# Fitting a nanobody to a DUF4325 protein

An exposed phenylalanine stands out on a helix of our target, a DUF4325 domain-containing protein from Pseudomonadota. A glutamate lies one turn away, and nearby loops add further charged residues.

Target sequence: MTTINVANDFSKWPAGRYRGDGPYSGEVFRDDVLVPALARAEIVEVQLDGARGYGSSFLEEAFGGLARLGKYTRQQLKERLKIVSLEDPSLPAEILFYIEKH

Starting nanobody (VHH): AVQLQASGGGFVQPGGSLRLSCAASGFMMASLKRGWFRQAPGKEREFVSAIFYATKYWYYADSVKGRFTISRDNSKNTVYLQMNSLRAEDTATYYCAAFSRPESMEQGLKWYWGQGTQVTVSS

The predicted pose of the binder on its target:
């Protein structure tokens, strides 16, 4: 299992959808952080606490976009991603919704 | 900031139903989504359901899927939670909330909480 701490390892201010929106956008997180982590470990834990909040564009591109890449099935993503969010307990359910939505 | 009031709580037997309402104040704050959370005594607050303002999407915690339905009436600035097939473990104070990015408040995205309403499921 490997752990990604978004606030400490990526940004305290994740924002935007696409790479052109900024360096801490959902596309950047997906391609540069999530995909490499899933290639290295069977279980990837994503710790979301400590950041200034997560907008739908960021989350949908990072996690919905991960499903759209087609590298992993939705079931694989559900089993291999562990979302930890004590500060905002709605985020695991929102992320699952984006993974399962087309 | 946002004034949110949950109502419609009460005492109900297992298997019963309740409908909760959450009205915002007389002026809408721009919010991205509205939602419901709950907290039982001695437990941490947990997510129940949310509905997006601009789209027709909604989502639920696994523990309530198939039993609870979130909906909204934008003309009344009100969100509802229809709770069916209630169980003892659904007993909690239920809070409605709005997810907002007001620049004047904290510069970040946060849930803003209303006052809760008590739901008690007991035989």
């Amino acid at each position: 299992m490997t752990t990604i701490n978004v606030a400490n390892d990526f940004s305290k201010w994740p924002a935007g959808r696409y790479r052109g929106d900024g360096p801490y956008s959902g596309e950047v997180f997906r391609d540069d952080v999530l995909v490499p982590a899933l290639a290295r470990a069977e279980i990837v834990e994503v710790q979301l606490d400590g950041a200034r909040g997560y907008g739908s564009s960021f989350l949908e591109e990072a996690f919905g976009g991960l499903a759209r890449l087609g590298k992993y099935t939705r079931q694989q993503l559900k089993e291999r991603l562990k979302i930890v969010s004590l500060e905002d307990p709605s985020l695991p359910a929102e992320i699952l919704f984006y993974i399962e939505k087309h | 900031a946002v004034q949110l009031q949950a109502s419609g709580g009460g005492f109900v037997q297992p298997g019963g139903s309740l409908r909760l309402s959450c009205a915002a104040s007389g002026f809408m704050m721009a919010s991205l989504k509205r939602g419901w959370f709950r907290q039982a005594p001695g437990k941490e607050r947990e997510f129940v359901s949310a509905i997006f303002y601009a789209t027709k999407y909604w989502y639920y915690a696994d523990s309530v899927k198939g039993r609870f339905t979130i909906s909204r009436d934008n003309s009344k600035n009100t969100v509802y939670l229809q709770m069916n097939s209630l169980r003892a473990e659904d007993t909690a104070t239920y809070y409605c909330a709005a997810f907002s990015r007001p620049e004047s408040m904290e510069q970040g995205l946060k849930w803003y909480w209303g006052q809760g309403t008590q739901v008690t499921v007991s035989s």

Every structure and every effect on binding here comes from computation, not from laboratory measurement. Numbering is sequential along each chain, with no antibody scheme.

In the starting design, our first baseline, binder Lys33 in CDR1 forms a salt bridge with target Glu94. In CDR2, Tyr57 rests on target Phe97, and Tyr59 lies along the same helix. Framework residues Phe37 and Phe47 cover target Pro89 and Ser90, while CDR3 reaches target Arg52, Asp88 and Ser90.

## Mutant 1

Q: What happens if binder tyrosine 59 changes to alanine?

A: Predicted affinity is far lower. Tyr59 lies against target Ala93, Glu94 and Phe97 and hydrogen-bonds to Glu94. A methyl group probably cannot cover that surface, and no reliable complex emerges.

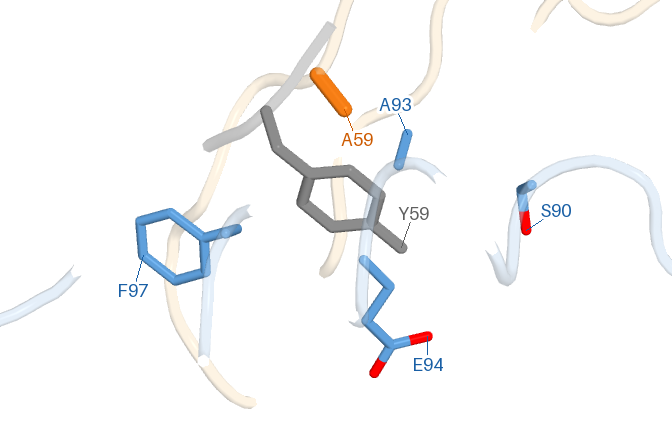
Tyrosine 59 to alanine, with the old side chain gray, the new one orange, and target Ser90, Ala93, Glu94 and Phe97 blue. Each close-up shows one of several predicted models, with close polar atoms joined by dashes; the discussion ignores those that don't recur across predictions.

## Mutant 2

Q: How does tyrosine 57 to tryptophan, in CDR2, fare?

A: It is a better predicted binder and becomes the baseline. Tyr57 contacts only target Phe97, whereas Trp57 also reaches Tyr98 and Lys101. The larger ring plausibly buries more of this aromatic patch.

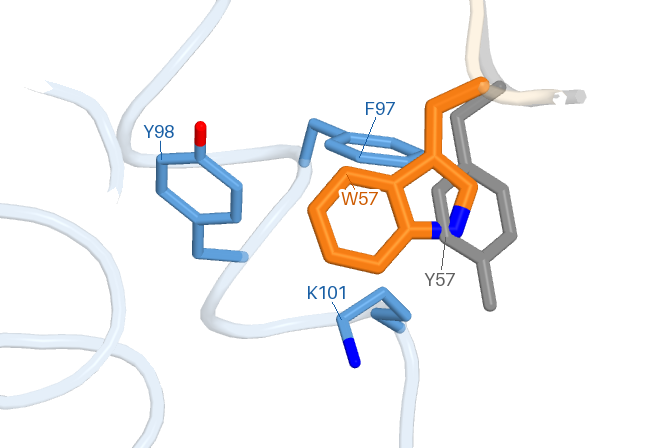
Tyrosine 57 to tryptophan, beside target Phe97, Tyr98 and Lys101.

## Mutant 3

Q: What about lysine 33 to tyrosine, in CDR1?

A: By the model, this mutant is far less likely to bind. A neutral ring cannot replace the salt bridge from Lys33 to target Glu94, which may be why the nanobody finds no convincing placement.

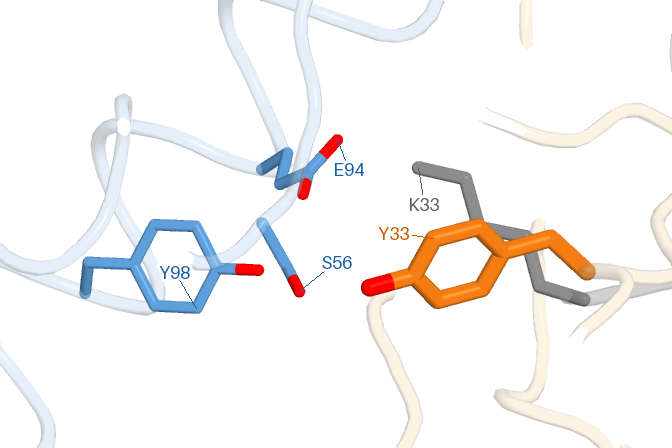
Lysine 33 to tyrosine, laid onto the earlier design's pose, with target Ser56, Glu94 and Tyr98.

## Mutant 4

Q: In CDR3, what does leucine 109 to histidine do?

A: It lowers predicted affinity. Leu109 shares a backbone-to-backbone hydrogen bond with target Arg52, while His109 makes no lasting contact. Any effect of the side chain on that bond is presumably indirect.

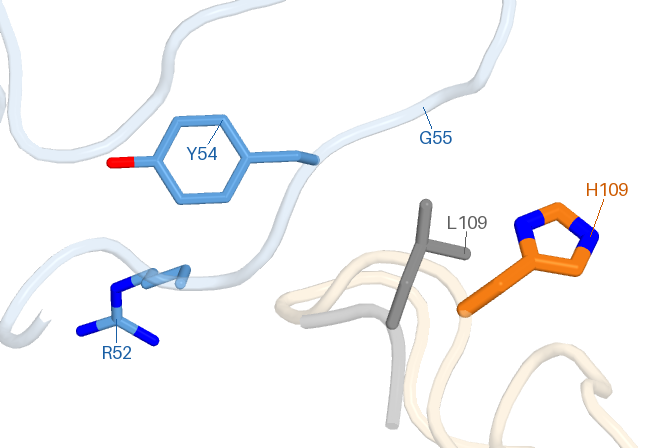
Leucine 109 to histidine, near target Arg52, Tyr54 and Gly55.

## Mutant 5

Q: And leucine 109 to tyrosine?

A: This is a poorer predicted binder than the baseline. Tyr109 keeps the backbone bond to target Arg52 and adds packing against Tyr54 and Gly55, so the contacts do not explain the decline.

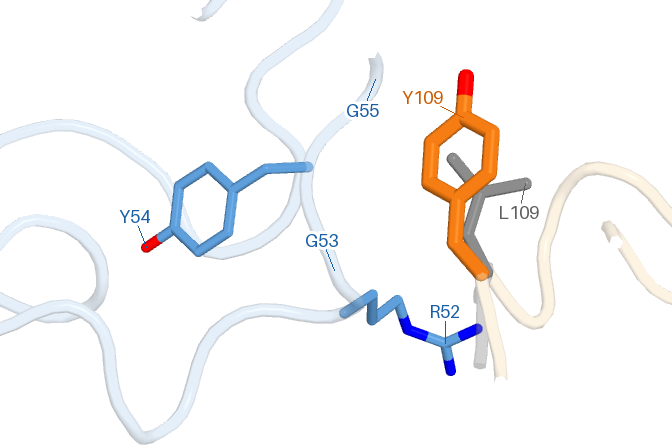
Leucine 109 to tyrosine, with target Arg52, Gly53, Tyr54 and Gly55.

## Mutant 6

Q: What comes of pairing tryptophan 57 to isoleucine with phenylalanine 99 to isoleucine?

A: Predicted affinity is lower. Ile57 keeps target Phe97 but loses Tyr98 and Lys101. In CDR3, Phe99 grazes target Tyr54 and Asp88, and Ile99 grazes Asp88 and Ser90.

Elsewhere, binder Trp111 loses its hydrogen bonds to target Asp88 and Ser90, and binder Phe37 leaves Ser90, although binder Lys33, Phe52 and Tyr59 gain contacts. Neither change can be blamed alone.

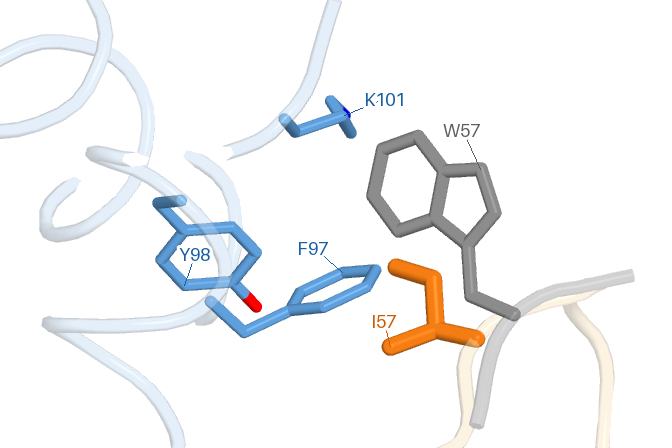
Tryptophan 57 to isoleucine, beside target Phe97, Tyr98 and Lys101.

## Mutant 7

Q: How does the design respond to tyrosine 59 to methionine?

A: It becomes a far poorer predicted binder, with no dependable bound arrangement. Methionine is hydrophobic but lacks the flat ring and hydroxyl that meet target Ala93, Glu94 and Phe97. Hydrophobicity alone seems insufficient.

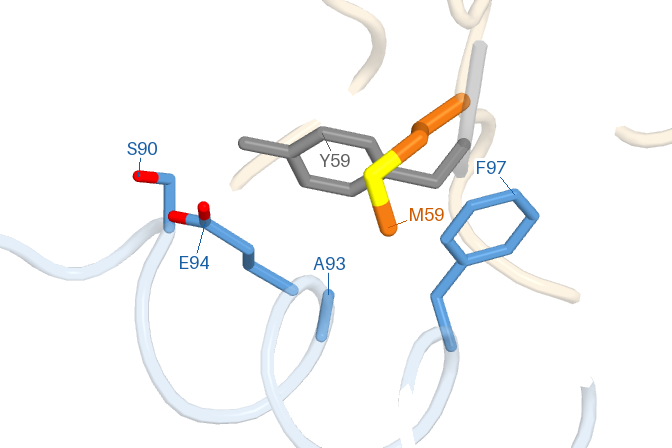
Tyrosine 59 to methionine, with target Ser90, Ala93, Glu94 and Phe97.

## Mutant 8

Q: What follows from tyrosine 59 to threonine?

A: Predicted affinity is much lower, and the docking is uncertain. Threonine has a hydroxyl, but is probably too short to span target Ala93, Glu94 and Phe97 as tyrosine does.

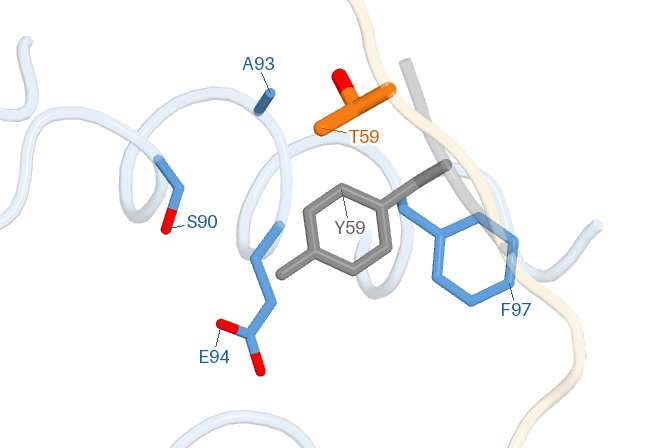
Tyrosine 59 to threonine, facing target Ser90, Ala93, Glu94 and Phe97.

## Mutant 9

Q: What if glycine 108 to arginine accompanies leucine 109 to histidine in CDR3?

A: The model finds this mutant less likely to bind. Gly108 only brushes target Arg52, whereas Arg108 lies against it and forms a salt bridge with target Glu87. His109 retains leucine's backbone bond this time. These contacts leave the loss unexplained, though His109 alone also lowers predicted affinity.

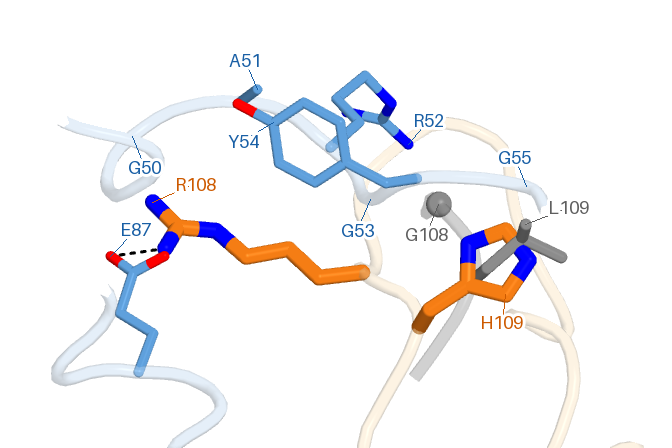
Glycine 108 to arginine and leucine 109 to histidine, with target Gly50 through Gly55 and Glu87.

## Mutant 10

Q: In CDR2, how does phenylalanine 52 to glutamine turn out?

A: The result is a poorer predicted binder. Binder Phe52 rests against target Tyr98, and Gln52 hydrogen-bonds to it instead. That neutral bond may not repay the lost packing.

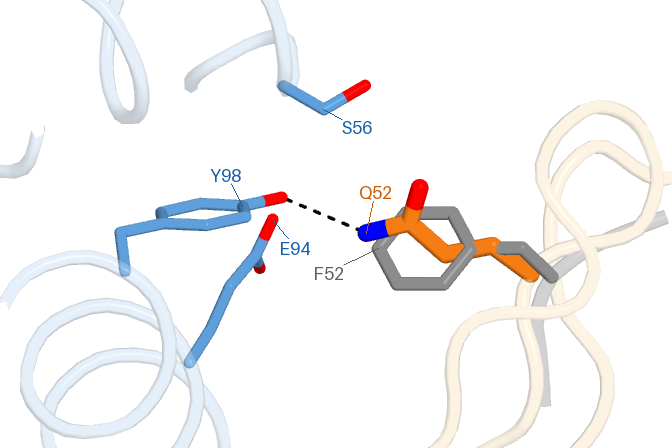
Phenylalanine 52 to glutamine, near target Ser56, Glu94 and Tyr98.

## Mutant 11

Q: What do tryptophan 57 to proline and glycine 108 to lysine do together?

A: Predicted affinity falls sharply. Pro57 holds only target Phe97, giving up Tyr98 and Lys101. Lys108 gains packing against target Arg52 and a salt bridge to Glu87. Binder Phe37 and Trp111 lose contacts with target Ser90, though Trp111 gains packing against Asp88. Proline may distort CDR2, but its effect is not isolated.

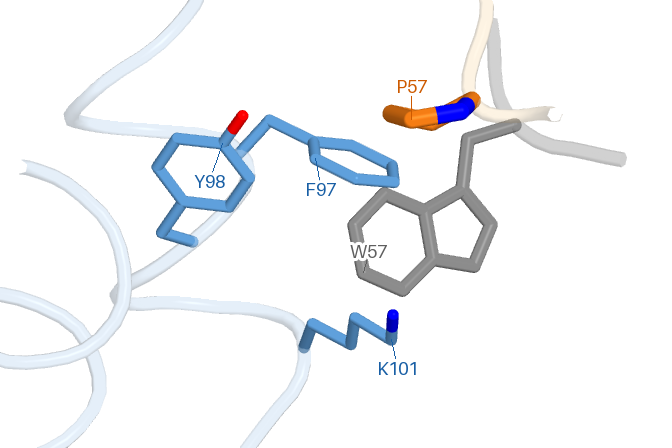
Tryptophan 57 to proline, beside target Phe97, Tyr98 and Lys101.

## Mutant 12

Q: Where does tyrosine 59 to asparagine lead?

A: Binding is far less likely, by the model, and no trustworthy complex appears. The small amide can form hydrogen bonds but presumably cannot replace a ring lying across target Ala93, Glu94 and Phe97.

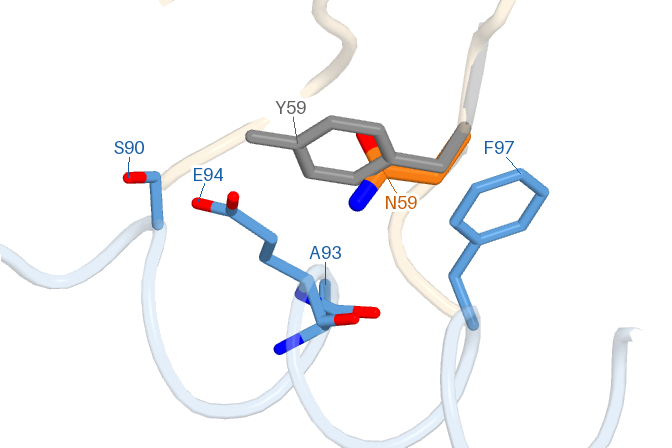
Tyrosine 59 to asparagine, laid onto the earlier design's pose, with target Ser90, Ala93, Glu94 and Phe97.

## Mutant 13

Q: What comes of pairing phenylalanine 52 to lysine with tryptophan 57 to isoleucine?

A: Predicted affinity is higher, and both changes enter the baseline. Where Phe52 leans on target Tyr98, Lys52 lies against Glu94, forms a salt bridge with it, and hydrogen-bonds to Ser56 and the Tyr54 backbone. Ile57 keeps target Phe97 and Tyr98 but releases Lys101.

Binder Lys33 gains a salt bridge to target Asp88 and a hydrogen bond to Ser90, and binder Thr55 bonds to target Ser56. Lost are the hydrogen bonds from binder Tyr59 to Glu94 and from Leu109 to target Arg52, along with binder Phe37's contact with Ser90. The added charge plausibly suits this acidic area, but the credit belongs to the pair.

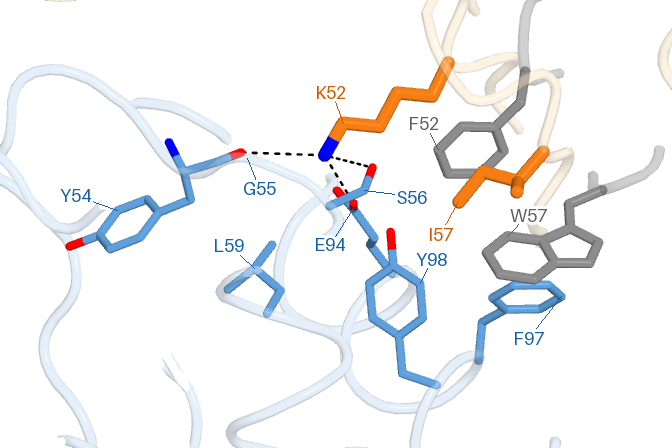
Phenylalanine 52 to lysine and tryptophan 57 to isoleucine, with target Tyr54, Ser56, Glu94, Phe97 and Tyr98.

## Mutant 14

Q: How does tyrosine 59 to glutamate fare?

A: It is a much poorer predicted binder. Baseline Tyr59 hydrogen-bonds to target Ser90 and covers Ser90, Ala93, Glu94 and Phe97, while the mutant cannot be placed reliably. Losing the ring probably hurts, and repulsion from Glu94 may add to it.

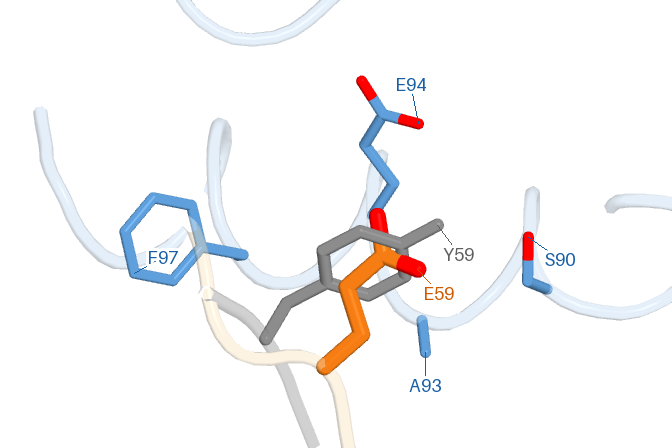
Tyrosine 59 to glutamate, with target Ser90, Ala93, Glu94 and Phe97.

## Mutant 15

Q: What does glycine 108 to glutamate do?

A: Predicted affinity is about the same, so the baseline stays. Gly108 has no persistent contact here, and Glu108 sits near the similarly charged target Glu87. Exposure to water may soften the repulsion.

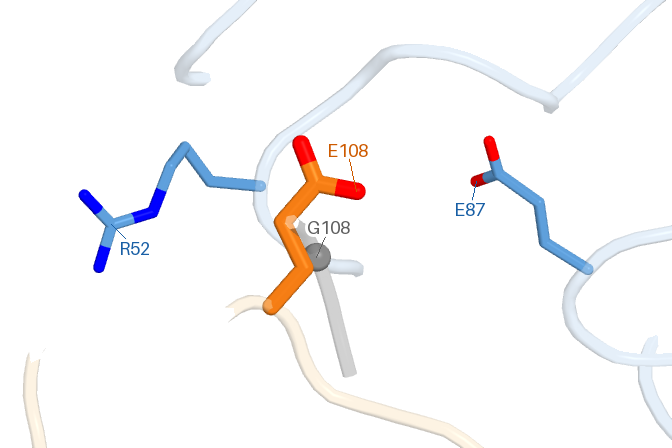
Glycine 108 to glutamate, near target Arg52 and Glu87.

## Mutant 16

Q: What about lysine 52 to arginine?

A: This mutant is more likely to bind, by the model, and becomes the baseline. Binder Arg52 preserves lysine's contacts with target Glu94 and the Tyr54 backbone, and trades the Ser56 hydrogen bond for packing against Gly55 and Ser56. Its broad, flat charged group may fit this space better.

Binder Tyr59 also regains its hydrogen bond to target Glu94, binder Thr55 leaves target Ser56, and binder Asp62 no longer lies close to acidic target Glu100.

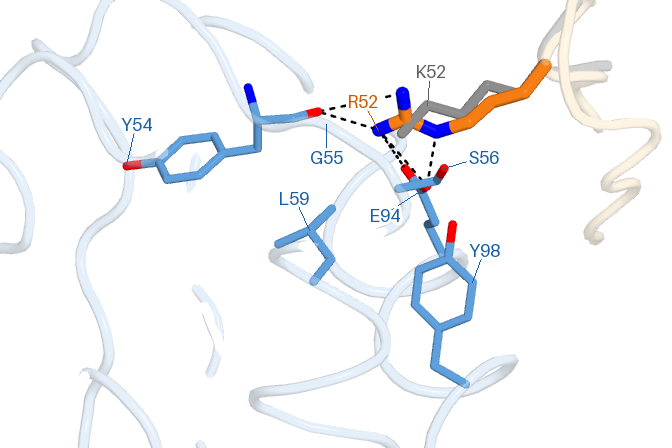
Lysine 52 to arginine, among target Tyr54, Gly55, Ser56, Leu59, Glu94 and Tyr98.

## Mutant 17

Q: How does glycine 108 to methionine turn out?

A: Predicted affinity is essentially unchanged, and glycine stays. A glancing contact with target Arg52 gives way to an equally faint one with Glu87, which suggests that methionine finds little to bury itself against.

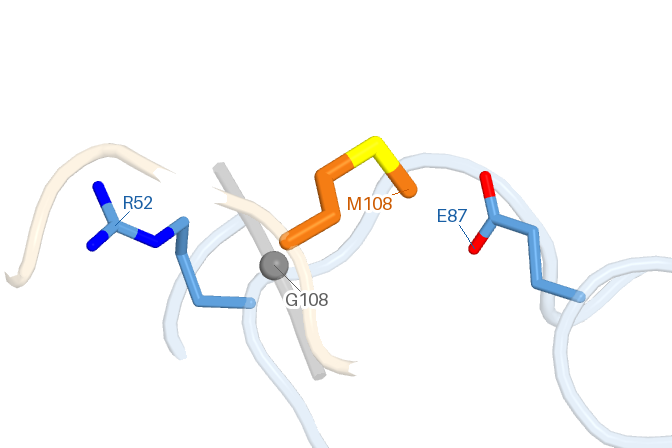
Glycine 108 to methionine, near target Arg52 and Glu87.

## What this target wants

The best design is mutant 16, a far better predicted binder than the start, with a confidently modelled interface. It carries phenylalanine 52 to arginine and tyrosine 57 to isoleucine.

Final sequence: AVQLQASGGGFVQPGGSLRLSCAASGFMMASLKRGWFRQAPGKEREFVSAIRYATKIWYYADSVKGRFTISRDNSKNTVYLQMNSLRAEDTATYYCAAFSRPESMEQGLKWYWGQGTQVTVSS

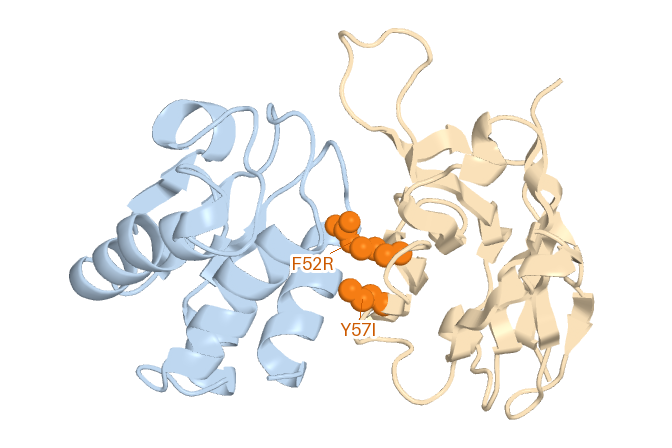
The whole final complex, with the target pale blue, the binder pale orange, and side chains that differ from the start as orange spheres.

The predictions favor positive charge around target Glu94. Binder Lys33 bridges both Glu94 and Asp88, and at binder position 52 arginine outperforms lysine. They also strongly favor Tyr59, whose ring covers the target helix from Ser90 to Phe97.

Binder position 57 appears to suit a hydrophobic side chain that reaches both target Phe97 and Tyr98: tryptophan, or isoleucine when position 52 is basic. Binder Phe37, Phe47, Phe99 and Trp111 cover the target between Asp88 and Ala93, and framework Asp62 and Lys65 pair with target Lys78 and Glu100, though none of these is tested alone.

The predictions argue against replacing Tyr59 with a nonaromatic residue, swapping Lys33 for tyrosine, putting glutamine at binder position 52, or exchanging Leu109 for histidine or tyrosine. Proline at 57 is suspect, and no mutant at 108 brings a predicted gain, even with a new salt bridge.